The site on this SgcJ/EcaC family oxidoreductase, from a Chlamydiia bacterium, posed a problem of mixed chemistry. Greasy side chains such as phenylalanine and leucine lay among charged ones, so a binder had to cover nonpolar surface without burying an unpaired charge.

Target sequence: MTKYVRYFVFTFFCFTAADVFALDDEDIMSINQVVAGYVDAWNNYHGEGFSKDFTDDAEFINIFGMVFSGKESIEKRHILIHQTILKDSIFEVLEMNIREAAPGVAVALVHWRVDGFQKPGNNNVKETIYGVFSHTFIKNQGKWEIAHTQNTLKRS

Starting minibinder, 68 residues: MRFFFDTDNAEEVKEFFRQMVEILMDHGLFTEEDLDNFLAENGFPSIDGVDDAEDLLRLVITLGDLFP

Computed backbone of the complex, before any changes:
Amino acid sequence: MTKYVRYFVFTFFCFTAADVFALDDEDIMSINQVVAGYVDAWNNYHGEGFSKDFTDDAEFINIFGMVFSGKESIEKRHILIHQTILKDSIFEVLEMNIREAAPGVAVALVHWRVDGFQKPGNNNVKETIYGVFSHTFIKNQGKWEIAHTQNTLKRS
Amino acid sequence: MRFFFDTDNAEEVKEFFRQMVEILMDHGLFTEEDLDNFLAENGFPSIDGVDDAEDLLRLVITLGDLFP
Repeated sequence: MTKYVRYFVFTFFCFTAADVFALDDEDIMSINQVVAGYVDAWNNYHGEGFSKDFTDDAEFINIFGMVFSGKESIEKRHILIHQTILKDSIFEVLEMNIREAAPGVAVALVHWRVDGFQKPGNNNVKETIYGVFSHTFIKNQGKWEIAHTQNTLKRS
Repeated sequence: MRFFFDTDNAEEVKEFFRQMVEILMDHGLFTEEDLDNFLAENGFPSIDGVDDAEDLLRLVITLGDLFP
């Protein structure tokens, strides 16, 4: 009697404790597809669709600490920059690091390069700029979405 | 778009603009000549003469709209 009760309780706790913080291959592929999606929006659609896989209440903090709240604001911002100094620019992912922070929560660092940046105040100069996105991803009903982004400039 | 400073306080807005310029210069993306050209294109000979918080905020937004 006592031996079976201990085994059942241990088995129940093992099932409960088997919830893990590990990203599987499908999770990694889904996160990669989100990043590829906004890269495609940048390179081929003039920023249209940039926010497609962001949450509705997502926030984006730019290189100056300005905060853009919501999917619509984030997308309008990226469309605007493609009408001016980033027109025809190319966004490239140089490296990406993904880690699970909690069940259904991931942090990704996307090291990027943008070729064809038009220097403000000097329209004849195009430059390459480098930076990193820090994304907080959340998994909602099997779908990974970006809930928060910090953009930080790097020296090349 | 929201900010972590009082957008009605001209001195706070001007300081934020100076910080934006400092970030760009520190990364080699902006020179003093580039700043002068940017201000002239927006109707101002220098930042020191801009005292209206609304004008300063418009400069902040205009410069900020050029960067991701």

All structures and outcomes here were inferred from a computer model's assessment of the interface, and none was measured. Each mutant was made from the baseline, the best binder so far, and compared with it. Mutations came in pairs, so their individual effects could only be inferred.

## Mutant 1: L29G/L66E

Binder L29, in a loop, rested against target I129 and L153, while L66, in helix 3, lay against target I85 and P120. The pair was predicted to be harmful. G29 only grazed the target, and E66 kept the old neighbors. Removing one nonpolar side chain and putting a carboxylate beside nonpolar residues were both plausible costs.

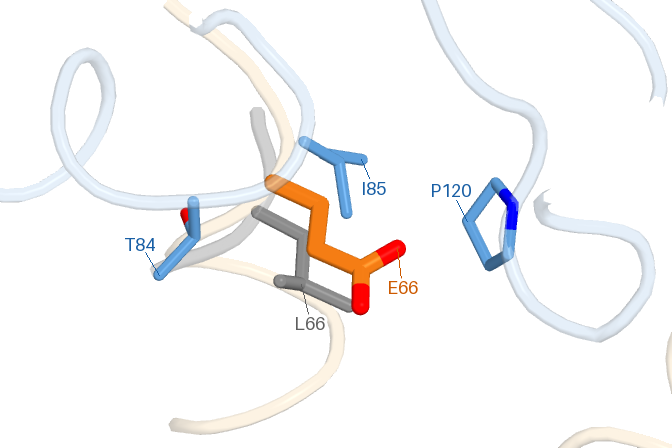
L66E is shown with target T84, I85 and P120, with the old side chain gray, the new one orange and target residues blue. Here and below, any dashes link polar atoms that lie close in one sampled model; the discussion ignores those that don't recur across predictions.

## Mutant 2: I23L/L66M

Binder I23, in helix 1, touched target F64, and L66 met target I85 and P120. The result was a predicted gain, and both mutations entered the baseline. Each new residue kept the same partners. Binder P68 also reached target W42, although binder D65 lost its salt bridge to target R77. Leucine's different branching or methionine's flexibility may have improved the fit.

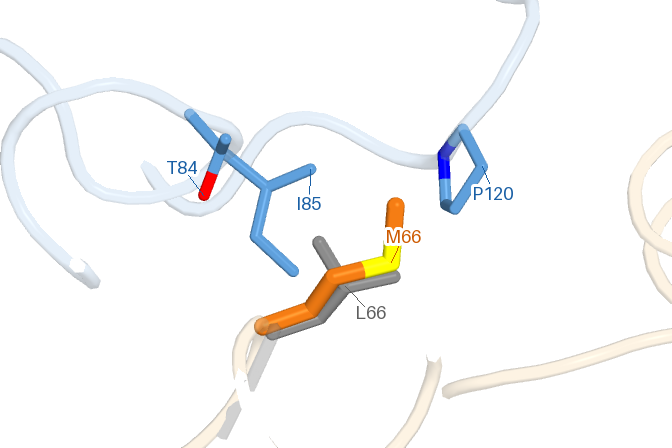
L66M is shown beside target T84, I85 and P120.

## Mutant 3: M20I/F67Y

In helix 1, binder M20 spanned target F64 and M66. Binder F67, in the C-terminal loop, sat among target I63, F64, I85 and F117. This combination was computed to be unfavorable. I20 and binder F16 both lost target M66, while Y67 traded target I85 for P120. Isoleucine's shorter reach, or a hydroxyl in greasy surroundings, could have been responsible.

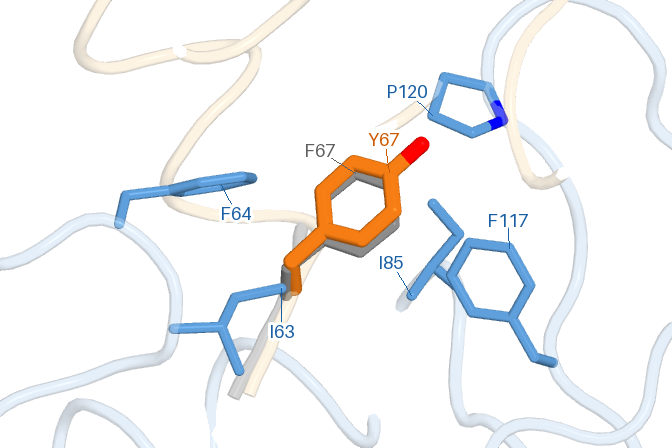
F67Y is shown among target I63, F64, I85, F117 and P120.

## Mutant 4: F30L/L63M

Binder loop residue F30 leaned on target P120, and L63, in helix 3, only brushed target F64. The swaps were predicted to be harmless but offered no clear advantage, so the baseline stayed. Both L30 and M63 contacted target P120, suggesting that this loop accepted nonpolar partners of more than one shape.

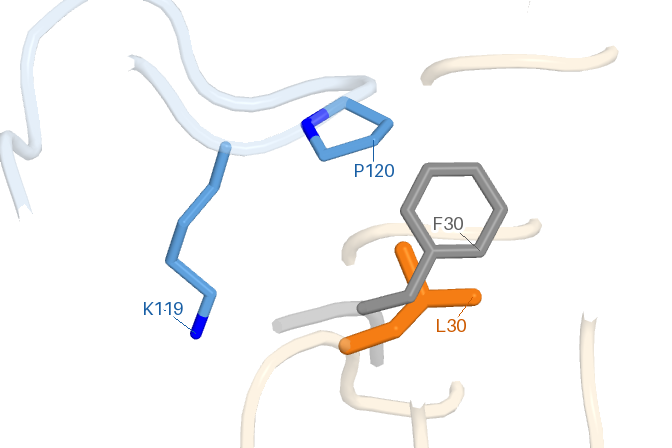
F30L is shown next to target K119 and P120.

## Mutant 5: R2E/M66L

Near the binder's N-terminus, R2 formed a salt bridge with target E59 and met target V67 through both packing and a backbone hydrogen bond. Binder M66 touched target I85 and P120. A predicted loss followed. E2 kept the backbone bond but placed a negative charge near target E59, making repulsion a likely cause. The restored leucine kept methionine's partners, though it may also have contributed.

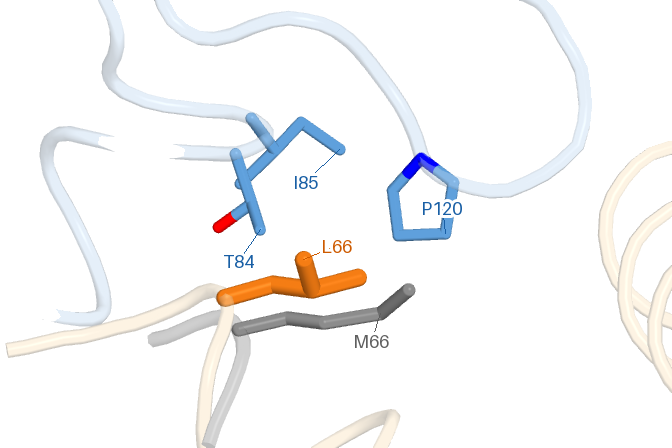
M66L is shown with target T84, I85 and P120.

## Mutant 6: T7P/T31D

Both binder threonines lay in loops, T7 without a stable target contact and T31 at the fringe of target K119. The computed outcome was essentially unchanged, and neither mutation was kept. P7 stayed off the interface, and D31 formed no salt bridge with the lysine. A nearby opposite charge apparently offered little without close pairing.

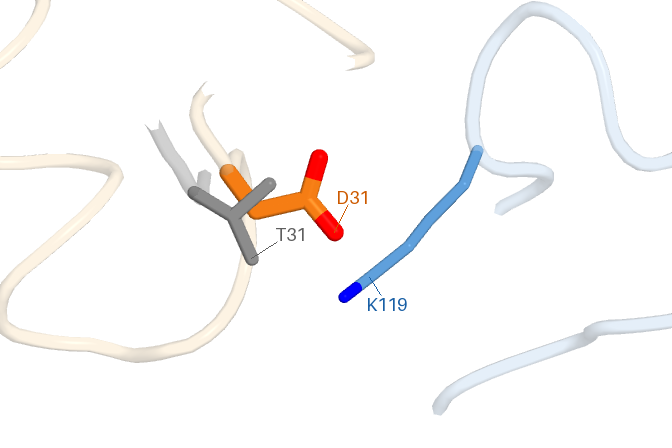
T31D is shown near target K119.

## Mutant 7: L23Y/D26N

Along binder helix 1, L23 contacted target F64, and D26 made only glancing contact with target R155. The mutant was predicted to be harmful. Y23 reached target I63 and L153 as well as F64, and the backbone of N26 hydrogen-bonded to target R155, but binder H27 lost target K154. The added contacts did not explain the loss, which might have reflected crowding or the removal of a negative charge near arginine.

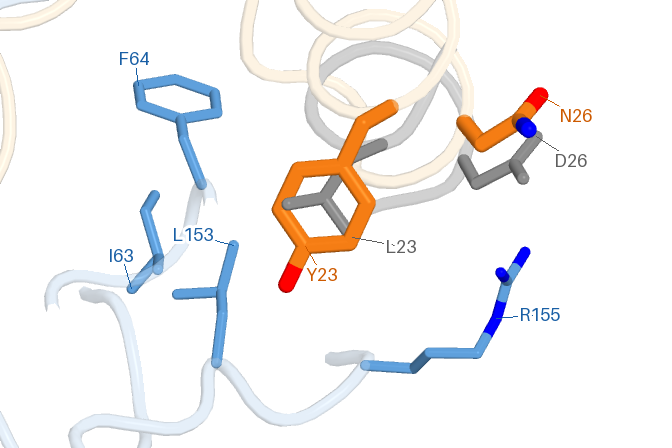
L23Y and D26N are shown with target I63, F64, L153 and R155.

## Mutant 8: R2Q/M20Y

Binder R2 paired with target E59 and V67, while M20 covered target F64 and M66. The predicted loss was large. The model could not place the binder reliably, leaving no contacts to interpret. Glutamine could not form a salt bridge, and tyrosine might have been too bulky, but both explanations were conjecture.

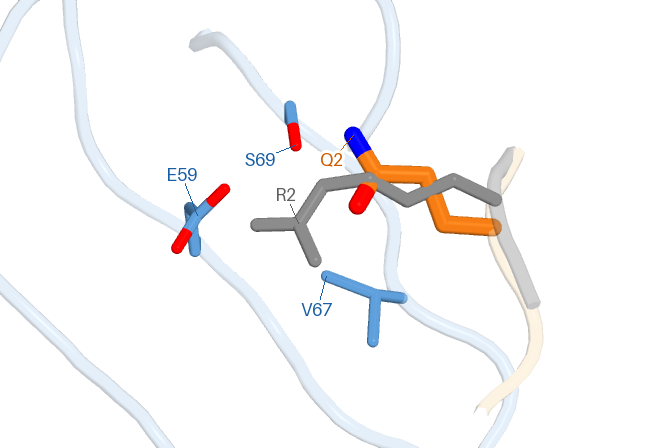
R2Q is shown with target E59, V67 and S69.

## Mutant 9: F16L/L23K

Binder F16, in helix 1, lay against target F64 and M66, and L23 shared target F64. These mutations were computed to be strongly unfavorable. L16 made no lasting target contact, and binder F3 lost target M66. K23 lay against target I63 and F64, so the mutant probably both uncovered nonpolar surface and brought a charge onto it.

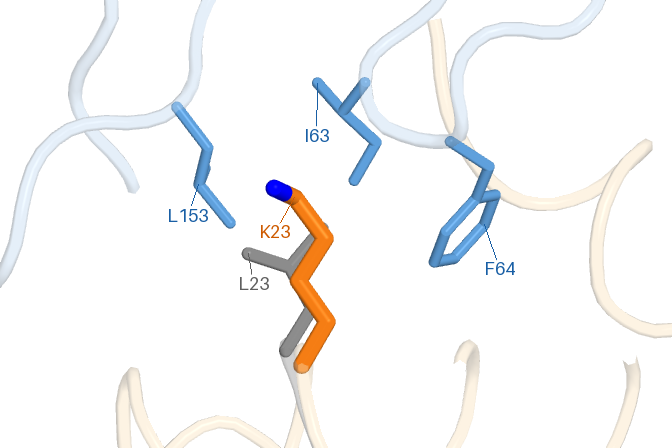
L23K is shown beside target I63, F64 and L153.

## Mutant 10: H27I/V60I

Binder H27, in helix 1, lay along target L153, K154 and R155, whereas V60, in helix 3, scarcely met target M66. Together the isoleucines produced a large predicted loss. I27 lost target K154 while gaining a backbone hydrogen bond to target S156, and I60 remained peripheral. Histidine's flat, polar ring may have suited this partly charged edge better, although I60 could have disturbed the binder's own packing.

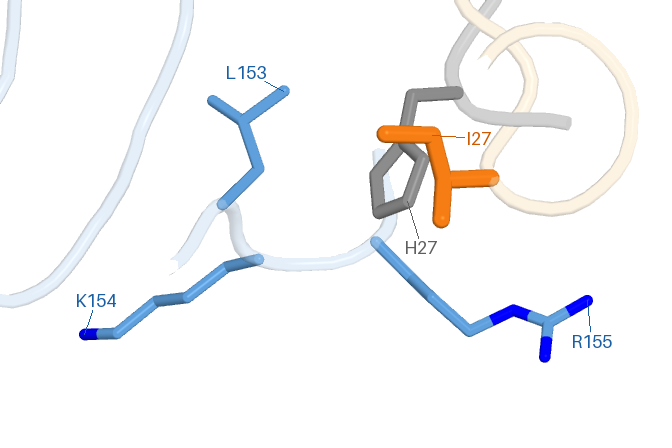
H27I is shown with target L153, K154 and R155.

## Mutant 11: D26P/L29M

Binder D26 skimmed target R155, and L29 nestled against target F117, I129 and L153. The pair was predicted to be very harmful. Both replacements kept the same neighbors, so contacts offered no explanation. Proline lacks a backbone amide hydrogen and may have distorted helix 1.

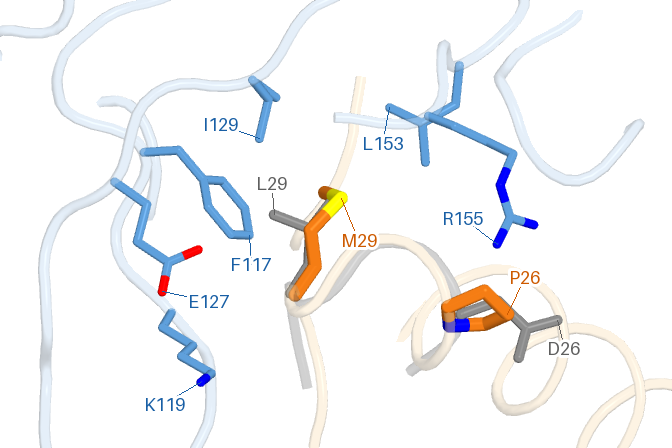
L29M and D26P are shown with target F117, K119, E127, I129, L153 and R155.

## Mutant 12: L29Q/P68A

Binder L29 occupied the patch formed by target F117, I129 and L153. The terminal P68 touched target W42, and its backbone hydrogen-bonded to target I63 and N151. Here the model predicted a loss. A68 preserved proline's contacts, but Q29 retained only target I129, and binder F16 lost target F64. A polar amide was probably a poor substitute for leucine on this greasy patch.

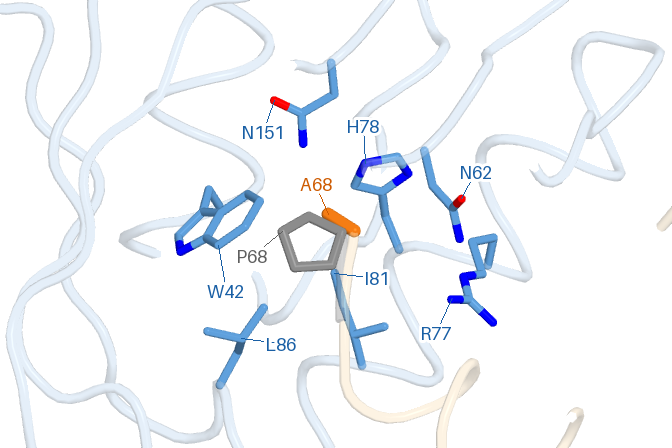
P68A is shown with target W42, N62, R77, H78, I81, L86 and N151.

## Mutant 13: M20I/L23V

Binder M20 and L23 both pressed on target F64, with M20 extending to target M66. The outcome was computed to be highly unfavorable. I20 and V23 still met target F64, but I20 fell short of target M66 and binder F16 lost target F64. Two shorter, beta-branched residues, which suit helices less well, may have loosened this face.

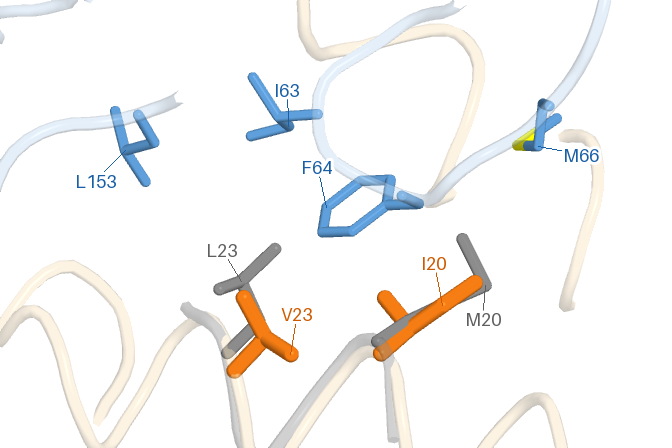
L23V and M20I are shown with target I63, F64, M66 and L153.

## Mutant 14: M1P/P68F

At one end of the binder, M1 touched target M66 and F68. At the other, P68 met target W42 and made backbone bonds to target I63 and N151. The mutations were predicted to be helpful, and both joined the baseline. P1 kept methionine's partners. Binder F68 preserved the backbone bonds and nestled among target W42, I81, L86, W112, V114, F133 and N151. Filling this largely hydrophobic pocket was the likeliest reason, though P68F was never tested alone.

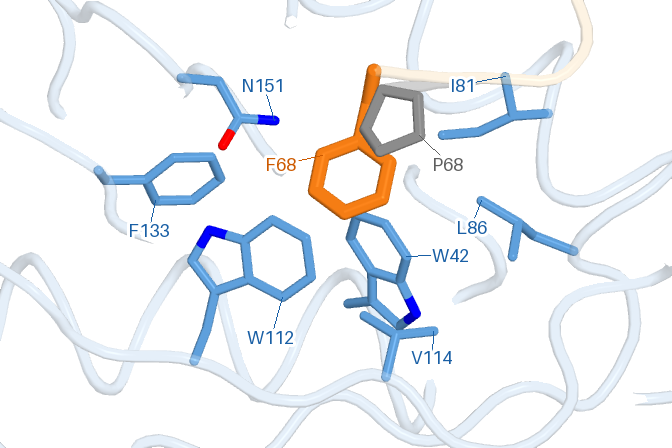
P68F is shown among target W42, I81, L86, W112, V114, F133 and N151.

## Mutant 15: R2L/L63A

Binder R2 still engaged target E59 and V67, and L63 now rested on target P120. This pairing gave a predicted loss. L2 kept the backbone bond and met target M66 and F68, but the salt bridge disappeared and binder P1 lost target F68. A63 no longer reached target P120. The new nonpolar contacts apparently did not repay these losses.

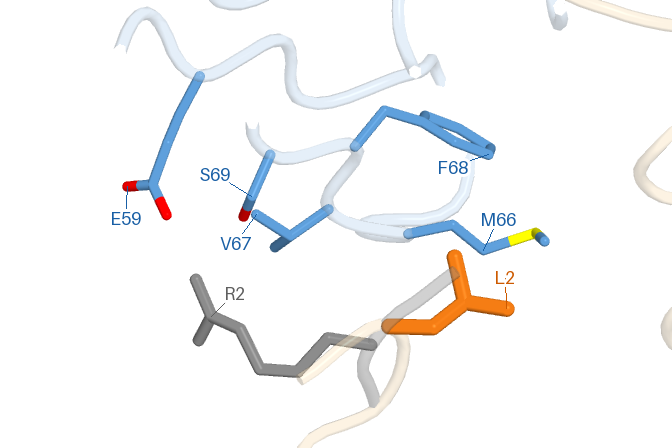
R2L is shown with target E59, M66, V67, F68 and S69.

## Mutant 16: F3I/F30R

Binder F3, in the N-terminal loop, contacted target M66, and F30 contacted target P120. Replacing both rings was computed to be strongly unfavorable. I3 had no consistent target partner, while R30 stayed against target P120. Lost packing on the methionine, or added positive charge near target K119, could have accounted for the result.

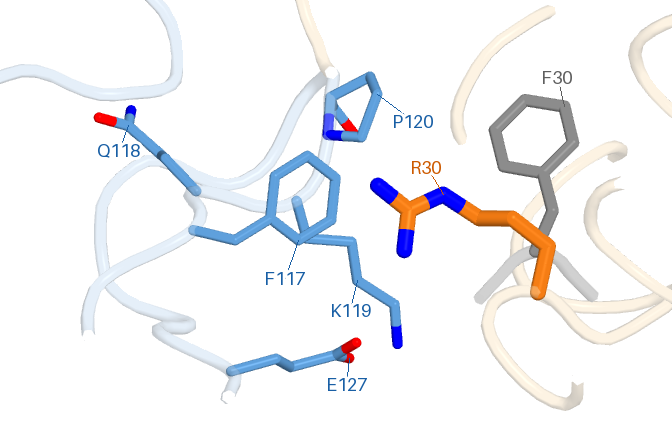
F30R is shown with target F117, Q118, K119, P120 and E127.

## What the predictions favored

The best design was mutant 14, carrying M1P/I23L/L66M/P68F. It showed a large predicted gain over the start and a confidently modelled interface.

Final sequence: PRFFFDTDNAEEVKEFFRQMVELLMDHGLFTEEDLDNFLAENGFPSIDGVDDAEDLLRLVITLGDMFF

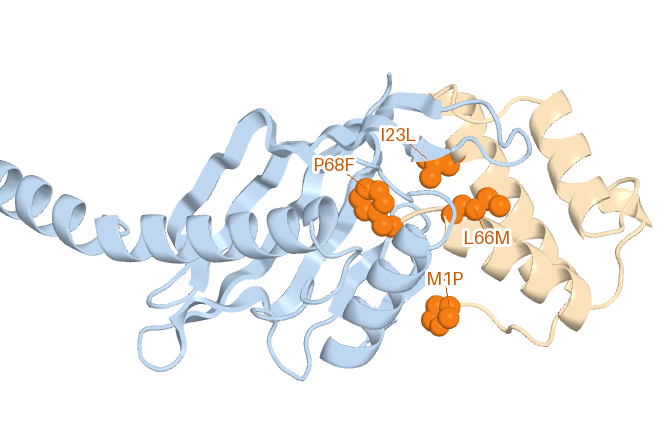
The final complex is shown with the target pale blue, the binder pale orange and side chains that differ from the start as orange spheres.

The predictions favored a broad nonpolar face. Binder F68 filled the pocket lined by target W42, W112 and F133, with its backbone anchored to target I63 and N151. Binder F3, F16, M20, L23, L24 and F67 covered the ridge of target I63, F64 and M66. Leucine suited binder position 29, against target I129 and L153, and methionine suited position 66, against target I85 and P120. Binder positions 30 and 63 tolerated some nonpolar variation.

Around that face, the favored design paired binder R2 with target E59, binder D34 with target K119 and binder D65 with target R77, and kept binder H27 beside target K154. Every mutant replacing R2 was predicted to be worse, while the other two salt bridges were never directly tested.

With the caveat that mutations were paired, the predictions argued against charged or polar groups on greasy patches, shorter side chains along the ridge, an acid facing target E59, and proline in helix 1.